Fitting an antibody to an ANTAR domain protein

How does an antibody grip a surface where acidic and basic side chains lie among prolines, valines and leucines? It must cover the greasy patches without stripping water from charges it cannot pair. That is the problem posed by our target, an ANTAR domain-containing protein from Pseudonocardiaceae. All structures and binding effects here are computed, not measured.

Target: MTAHEDIRDPSVERDQLRRAMETLPVIEQAKGMLMVLRGWSAEQAFAALKSISQHTNVKLHDVATVIVASGSHVEPPLPDPEAVRAVLDETRRSVLGSSFGE

Starting antibody Fv: VH: EVQLQQSGPDLVKPGASVKISCKTSGYTFTDYEMHWVKQSHGKSLEWIGGIYPKNGETSYNQKFKDKATMTVDKSSSTGYMELRSLTSEDSAVYYCTRVRKKRKSSYILAYWGQGTLVTVSS VL: DIQMTQTTSSLSASLGDRVTITCSASQGILGFLNWYQQKPDGTVKLLIYYKKKLASGVPSRFSGSGSGTDYSLTISNLEPEDIATYYCQQGYSTSLTFGGGTKLEIK

Co-folded model of the target and the binder:
């Protein structure tokens, strides 16, 4: 009897939950990183992301992508390195003292 | 067209100071940061610092903040670096460089002077 | 400071060879990696910026690649004028650092 693979199996349910969490929007990931880094509320973290977006003229989603990628030292999948540089510099200025992602 | 022409070699005594010049042409001097790089004989390159000629703002490598002073003369489109309290460890070739893009965010050293040899001997 | 390492300090190759020079960083640098060529007379030129973009006037036989901490410079079809020392440099942090250099000699 192979009953351990039915849909009531706790390991299958846990795998489904893991996959859902792995698809969380990048903006929510960036908010979480800023919340931990600065001790900010979710609202304060989101306001900071919007401010960075406005000052750099880079779309909010791309700002979040840069922040998440830099936190794990992964190159963001964006075609414009000038936009990436602008976001990193503005994040350092408005969120961190000397450098972001070190 | 962009040119950075450095002053000639210097032989100096320990404890003295030296001031290296970097005269520029072919671009608007005040629009781009000028950076300085040290190369000891047979060794790698070390970044000393950068200066923005428009307002004189500087950033130094912590290793060199008590050794080097960067200045500019906007009227002659010339940058300077003074090295003080010279020791044998300061004997090196020193390069001035210009960043690729106008101020902020550019950490790409696109144009280089010919280098200035400084020899410190007793 | 971010340390940049070029483990090969000297390299000898024949004309026409394909040569790869490697460079690693002590942390991720998000592709902000530049390559410089220093000729035996001391002349320094920018070759590649943002890991893979060729500087003006640089022949297409030069190429760059990499990500994270690991980067490389490739010279295809090696020519006599490629005798030089090649330095990597990270432009990610506000404190710029260079690799130790790889001296390329042609047999």
């Amino acid at each position: 009897m192979t009953a351990h693979e039915d849909i009531r199996d706790p390991s299958v349910e846990r795998d489904q939950l893991r996959r859902a969490m792995e698809t969380l929007p990048v903006i929510e990931q960036a908010k979480g990183m800023l919340m931990v880094l600065r001790g900010w509320s979710a609202e304060q973290a989101f306001a900071a992301l919007k401010s960075i977006s406005q000052h750099t003229n880079v779309k909010l989603h791309d700002v979040a992508t840069v922040i998440v990628a830099s936190g794990s030292h992964v190159e963001p999948p964006l075609p414009d390195p000038e936009a990436v540089r602008a976001v990193l510099d503005e994040t350092r200025r408005s969120v961190l003292g000397s450098s972001f992602g070190e | 067209e962009v040119q950075l022409q450095q002053s000639g070699p210097d032989l100096v005594k320990p404890g003295a100071s030296v001031k290296i010049s970097c005269k520029t042409s072919g671009y608007t001097f005040t629009d781009y940061e000028m950076h300085w790089v040290k190369q000891s004989h047979g060794k790698s390159l070390e970044w000393i610092g950068g200066i923005y000629p428009k307002n004189g703002e500087t950033s130094y490598n912590q290793k060199f903040k008590d050794k080097a002073t960067m200045t500019v003369d906007k009227s002659s489109s010339t940058g300077y670096m003074e090295l003080r309290s010279l020791t044998s460890e300061d004997s090196a070739v020193y390069y001035c460089t210009r960043v690729r893009k106008k101020r902020k965010s550019s950490y790409i050293l696109a144009y280089w002077g010919q280098g200035t040899l400084v020899t410190v001997s007793s | 400071d971010i340390q940049m390492t070029q483990t090969t300090s000297s390299l000898s190759a024949s004309l026409g060879d394909r040569v790869t020079i490697t460079c690693s960083a002590s942390q991720g640098i998000l592709g902000f990696l530049n390559w410089y060529q220093q000729k035996p007379d001391g002349t320094v030129k920018l070759l590649i910026y943002y890991k893979k973009k060729l500087a003006s006037g640089v022949p297409s036989r030069f190429s760059g690649s990499g990500s994270g901490t690991d980067y490389s410079l490739t010279i295809s079809n090696l020519e006599p004028e490629d005798i030089a020392t090649y330095y990597c440099q990270q432009g990610y942090s506000t404190s710029l650092t260079f690799g130790g250099g790889t001296k390329l000699e042609i047999k």

Numbering runs sequentially along each chain, without an antibody scheme. Each mutant is compared with the baseline, the best design so far, and its mutations carry forward only if it becomes the new baseline.

Is binding better after heavy-chain E33->A and Y107->R with light-chain K53->N, or not? E33 has no steady contact, Y107 rests against target R85, and K53 against target P81.

Prediction: Not better; about unchanged. The pose shifts, and N53 leaves the target. R107 forms a salt bridge with target D89 but sits near target R85, so attraction and repulsion may cancel.

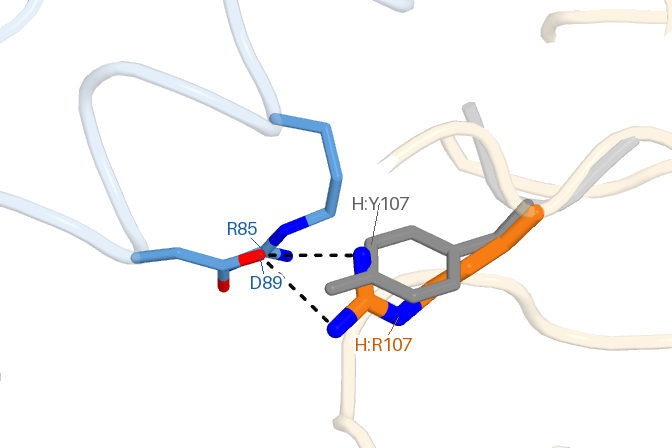
Heavy-chain Y107->R is overlaid near target R85 and D89, with the old side chain gray, the new orange and target residues blue. Throughout, dashed lines are the polar contacts of just the one model drawn; the discussion ignores those that don't recur across predictions.

Is light-chain K53->M, replacing the lysine against target P81, expected to enhance or reduce affinity?

Prediction: Expected to do neither. Methionine makes no steady contact, while the light-chain Y92 backbone gains a hydrogen bond to target R92. The lysine's contact probably contributes little.

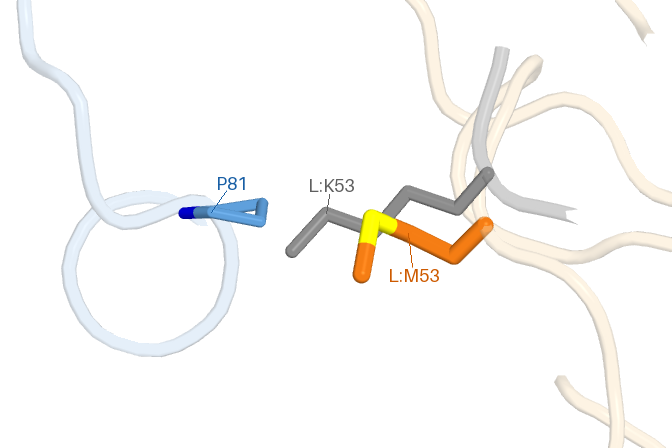
Light-chain K53->M beside target P81.

Heavy-chain Y107 lies against target R85. Is the Y107->V mutant a poorer binder than the baseline?

Prediction: Yes, a poorer binder. No reliable bound arrangement emerges. Valine may be too short to replace a ring lying along the arginine.

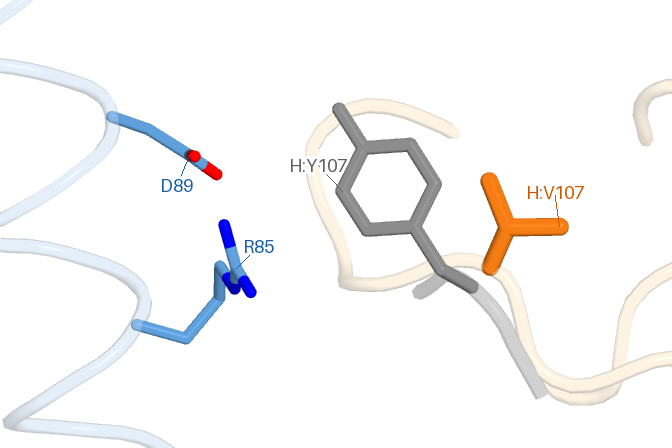
Heavy-chain Y107->V near target R85 and D89.

Light-chain G28 only grazes target H73. Can you tell me whether G28->Q tends to improve or spoil binding?

Prediction: It tends to improve it, and this mutant becomes the baseline. Glutamine also just grazes H73, but the pose shifts. Heavy-chain R103 now hydrogen-bonds to the target T56 backbone, pairs with target D80 and leans on target E82. Light-chain L30 loses target P76, and light-chain Y50 loses target E82. The benefit seems indirect, arising from the new seating.

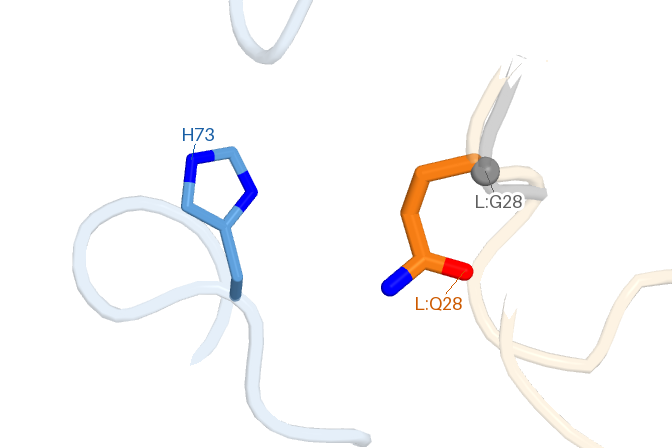
Light-chain G28->Q overlaid beside target H73.

Heavy-chain R103 now reaches target T56, D80, E82, A83 and A86. Does R103->K favor or disfavor binding?

Prediction: It disfavors binding. Lysine keeps the charge but holds no steady contact, and heavy-chain S105 loses its hydrogen bond to target D89. Arginine's reach and its flat, hydrogen-bonding tip probably matter beyond charge alone.

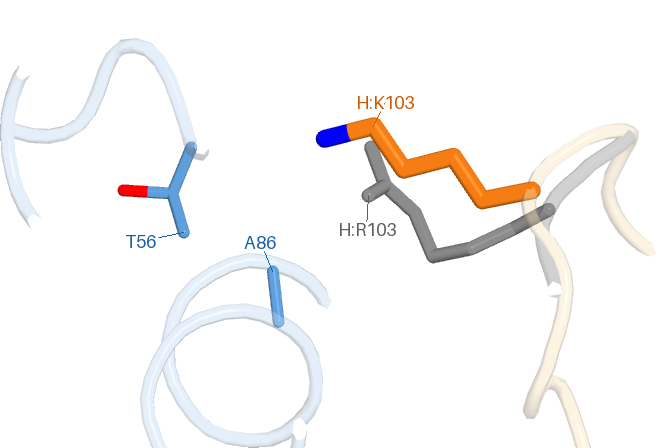
Heavy-chain R103->K overlaid near target T56 and A86.

Is binding better after light-chain F32->L and S93->G, or not? F32 contacts target V84, R85 and L88, and the S93 backbone hydrogen-bonds to that same arginine.

Prediction: Better, yes, by a wide margin, and both mutations enter the baseline. L32 settles against target P81 and V84, and G93 keeps the backbone bond. Heavy-chain I108 gains target P81, while light-chain Q28 and L30 close onto target H73 and P76. Smaller side chains may permit a snugger fit, though we cannot divide the credit.

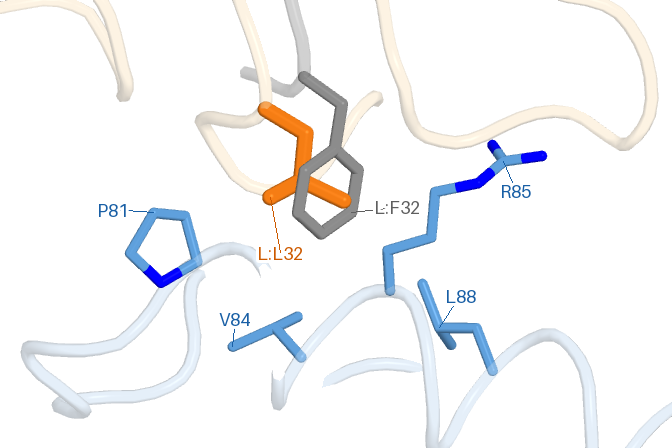
Light-chain F32->L among target P81, V84, R85 and L88.

Light-chain G31 brushes target E75. Should we expect G31->N to enhance or reduce affinity?

Prediction: Expected to reduce it greatly. Asparagine merely brushes target L78. Light-chain Q28 loses target H73, and light-chain L30 trades target P76 for A69. The loop may need glycine's small size or backbone freedom to position these neighbors.

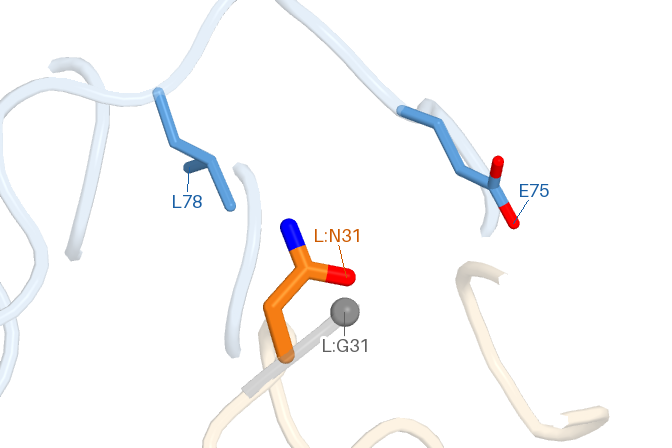
Light-chain G31->N near target E75 and L78.

Is a mutant with heavy-chain R100->P, S105->W and Y107->L a poorer binder than the baseline? R100 forms a salt bridge with target E82, S105 hydrogen-bonds to target D89, and Y107 covers target P81 and R85.

Prediction: Yes, far poorer, with no dependable pose. Removing two polar partners while adding rigidity and bulk plausibly disrupts the loop, but no single mutation can be blamed.

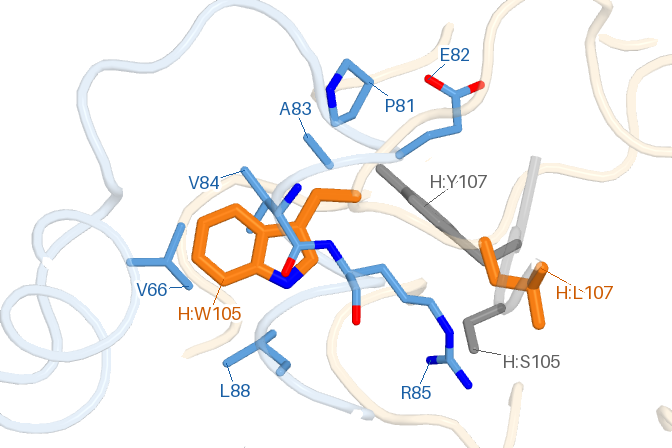
Heavy-chain S105->W and Y107->L laid onto the baseline pose near target P81, E82, V84 and R85.

At those same positions, facing target E82, D89, P81 and R85, would you say heavy-chain R100->E, S105->T and Y107->R tend to improve or spoil binding?

Prediction: They tend to spoil it. The pose shifts and E100 has no steady partner. T105 keeps the hydrogen bond to target D89, and R107 pairs with that aspartate but approaches target R85. The new salt bridge apparently cannot repay the lost one and the lost tyrosine packing.

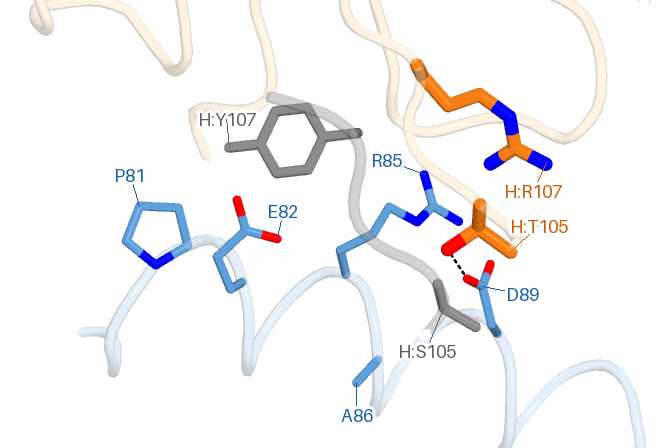
Heavy-chain Y107->R and S105->T near target P81, E82, R85, A86 and D89.

Consider whether heavy-chain E33->A with light-chain L30->I and K53->M favors or disfavors binding. E33 has no steady contact, L30 touches target S70, P76 and L88, and K53 now hydrogen-bonds to the target P79 backbone.

Prediction: The combination favors binding, and all three join the baseline. I30 lies against target H73, V74 and P76, while A33 and M53 have no steady contacts. Heavy-chain R103 gains target A86, and light-chain L32 loses target P81. Isoleucine's shape may suit the target loop, although its effect is not isolated.

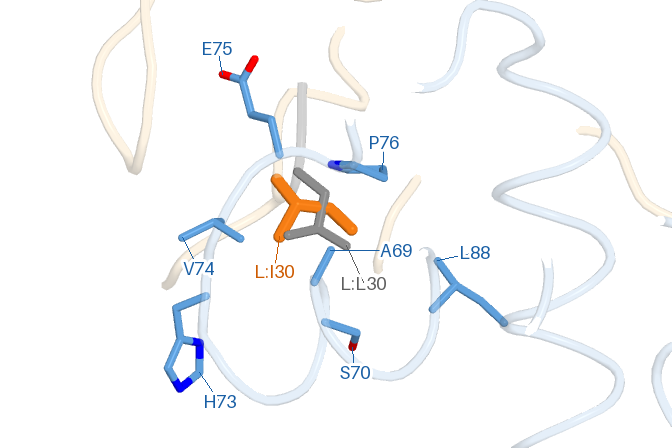
Light-chain L30->I near target S70, H73, V74, P76 and L88.

Is binding better after heavy-chain R100->K and light-chain G93->P, or not? R100 pairs with target E82, and the G93 backbone bonds to target R85.

Prediction: It is much worse, and the antibody cannot be placed with confidence. Proline may distort the backbone that receives R85, or lysine may pair less well with E82; this mutant cannot tell us which.

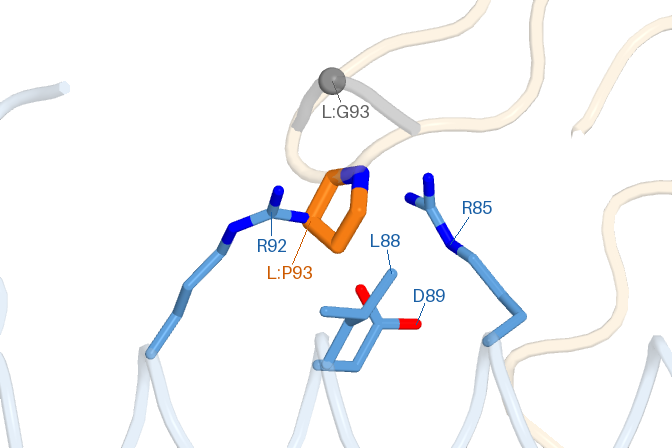
Light-chain G93->P laid onto the baseline pose near target R85, L88, D89 and R92.

Heavy-chain Y107 covers target P81 and R85, and light-chain L32 touches target V84. Are Y107->R and L32->F together expected to enhance or reduce affinity?

Prediction: Expected to reduce it sharply. With no trustworthy pose, we can only suspect crowding by the restored ring, repulsion from target R85, or both.

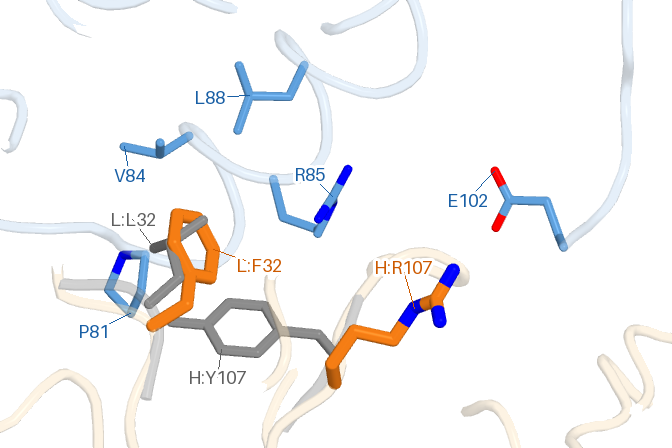
Light-chain L32->F and heavy-chain Y107->R with target P81, V84, R85 and L88.

Do heavy-chain S106->G and light-chain G31->T and T94->I make a poorer binder than the baseline? S106 skims target E82 and R85, G31 skims target E75, and the T94 backbone bonds to target R85.

Prediction: Yes, a much poorer binder. G106 has no steady contact, T31 presses on target E75, and I94 keeps its backbone bond while adding target R92. However, light-chain Y50 and K51 lose their packing against target P79 and E75. Replacing G31 is a reasonable suspect, given the earlier asparagine mutant.

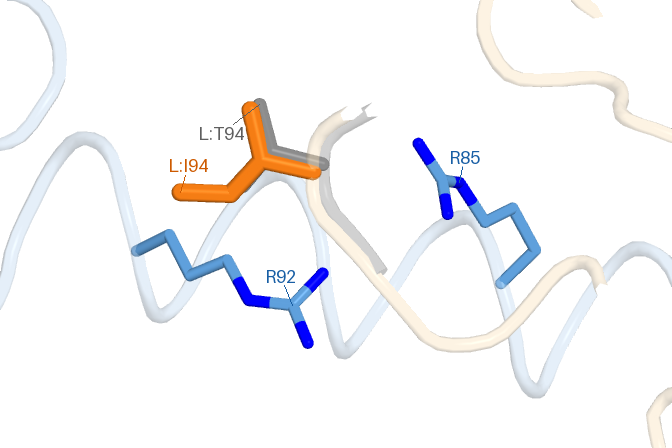
Light-chain T94->I beside target R85 and R92.

Could you say whether heavy-chain R100->E, R103->K and Y107->R tend to improve or spoil binding? R100 pairs with target E82, R103 engages target T56, E82, A83 and A86, and Y107 covers target P81 and R85.

Prediction: They tend to spoil it badly, leaving no convincing pose. R103->K is already unfavorable alone, and placing like charges near target E82 and R85 probably adds to the cost.

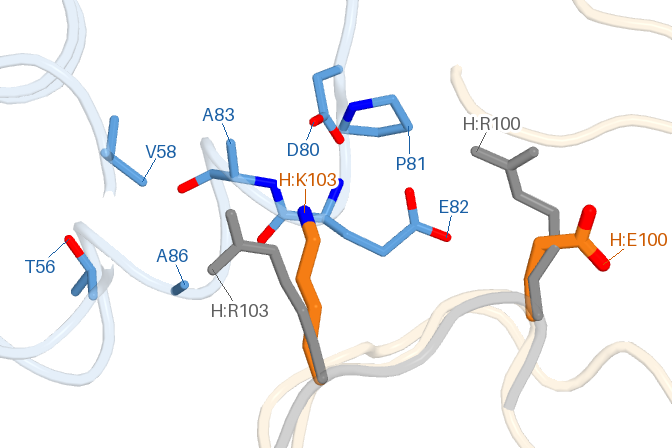
Heavy-chain R103->K and R100->E laid onto the baseline pose near target T56, D80, E82, A83 and A86.

Light-chain L32 rests on target V84. Does swapping it for its isomer, L32->I, favor or disfavor binding?

Prediction: It strongly disfavors binding. Isoleucine still touches V84, but light-chain Y50 loses target P79 and moves its hydrogen bond from the backbone of target L78 to that of P76. Branching nearer the backbone may displace this neighbor, though the contacts hardly explain so large a loss.

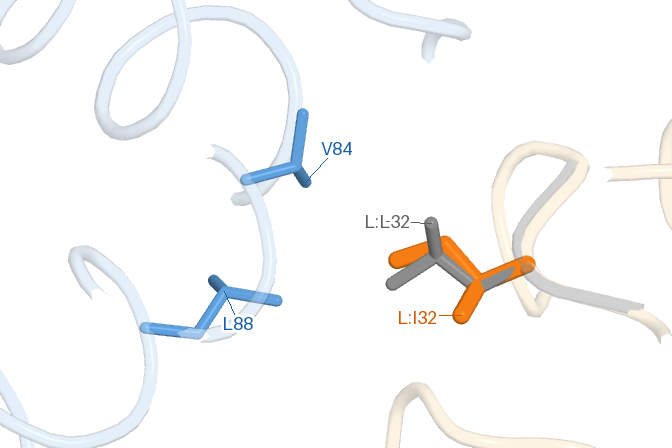
Light-chain L32->I beside target V84 and L88.

The backbone of light-chain G91 hydrogen-bonds to target R85. Is binding better after G91->S, or not?

Prediction: No, it is worse. Serine keeps that bond, but light-chain T94 loses its own to R85, and heavy-chain Y107 loses target P81. Despite gains elsewhere, including a salt bridge from heavy-chain K101 to target D80, even a small side chain seems to disturb the fit around the arginine.

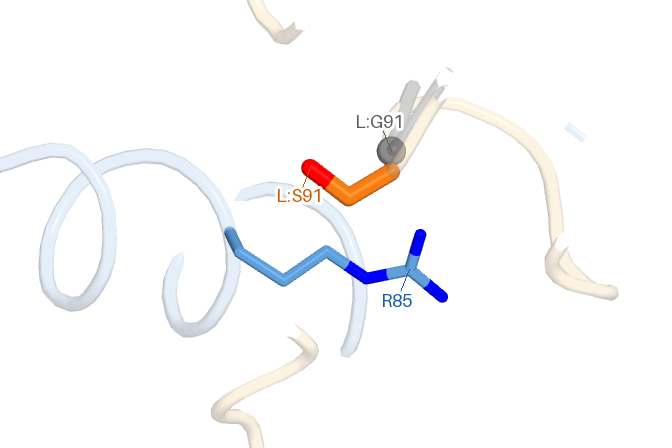
Light-chain G91->S beside target R85.

Are light-chain I30->L, G31->N and G93->L expected to enhance or reduce affinity? I30 contacts target H73, V74 and P76, G31 grazes target E75, and the G93 backbone bonds to target R85.

Prediction: Expected to reduce it greatly. In a shifted pose, L30 meets target A69, S70, L78, V84 and L88, N31 grazes target L78, and L93 holds no steady contact. Heavy-chain R103 loses its bond to target T56. Replacing both glycines probably reshapes the loops in a way the new contacts cannot offset.

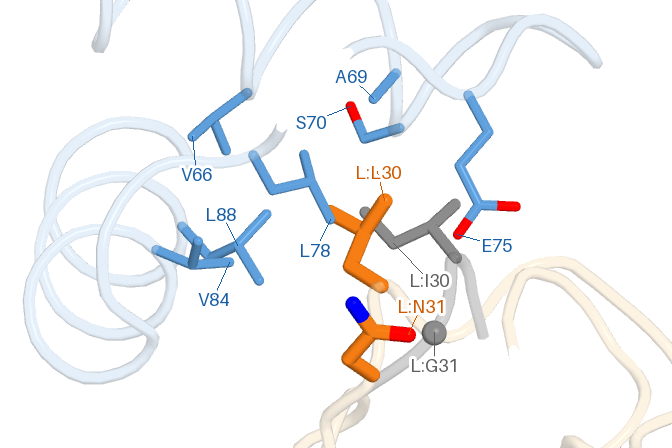
Light-chain I30->L and G31->N near target A69, S70, E75, L78, V84 and L88.

The best design overall carries heavy-chain E33->A and light-chain G28->Q, L30->I, F32->L, K53->M and S93->G. It is predicted to bind far better than the start, with a confidently modelled interface.

Final design: VH: EVQLQQSGPDLVKPGASVKISCKTSGYTFTDYAMHWVKQSHGKSLEWIGGIYPKNGETSYNQKFKDKATMTVDKSSSTGYMELRSLTSEDSAVYYCTRVRKKRKSSYILAYWGQGTLVTVSS VL: DIQMTQTTSSLSASLGDRVTITCSASQQIIGLLNWYQQKPDGTVKLLIYYKKMLASGVPSRFSGSGSGTDYSLTISNLEPEDIATYYCQQGYGTSLTFGGGTKLEIK

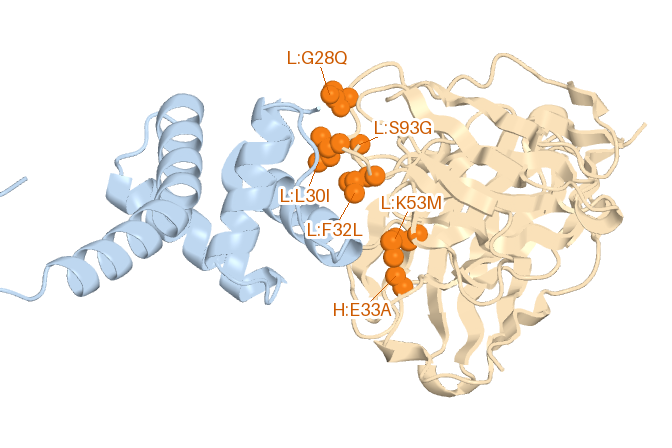
The whole final complex, with the target pale blue, the binder pale orange and side chains that differ from the start as orange spheres.

What, then, does this target want? Along its helix from P81 to R92, the predictions favor polar partners supported by packing. Heavy-chain R100 pairs with target E82, heavy-chain R103 reaches the target T56 backbone, and the hydroxyl of heavy-chain S105 meets target D89. Heavy-chain Y107 and I108 join light-chain Y49 and Y50 around target P81. Target R85 lies against the Y107 ring and hydrogen-bonds to the backbone of light-chain residues 91 to 94, where glycine is favored at 91 and, less certainly, at 93.

Around the neighboring target loop, the predictions favor light-chain glutamine at 28 against target H73, an aliphatic residue such as isoleucine at 30 against target V74 and P76, and glycine at 31. Light-chain K51 pairs with target E75, while leucine at light-chain 32 fits target V84 on the helix.

The predictions argue against adding side chains at light-chain 31 or 91, shrinking heavy-chain Y107 to valine and, on evidence from combined mutations only, replacing heavy-chain R100. They also warn against trusting a swap because it looks conservative: lysine at heavy-chain 103 keeps the charge, and isoleucine at light-chain 32 keeps the size, yet both weaken predicted binding.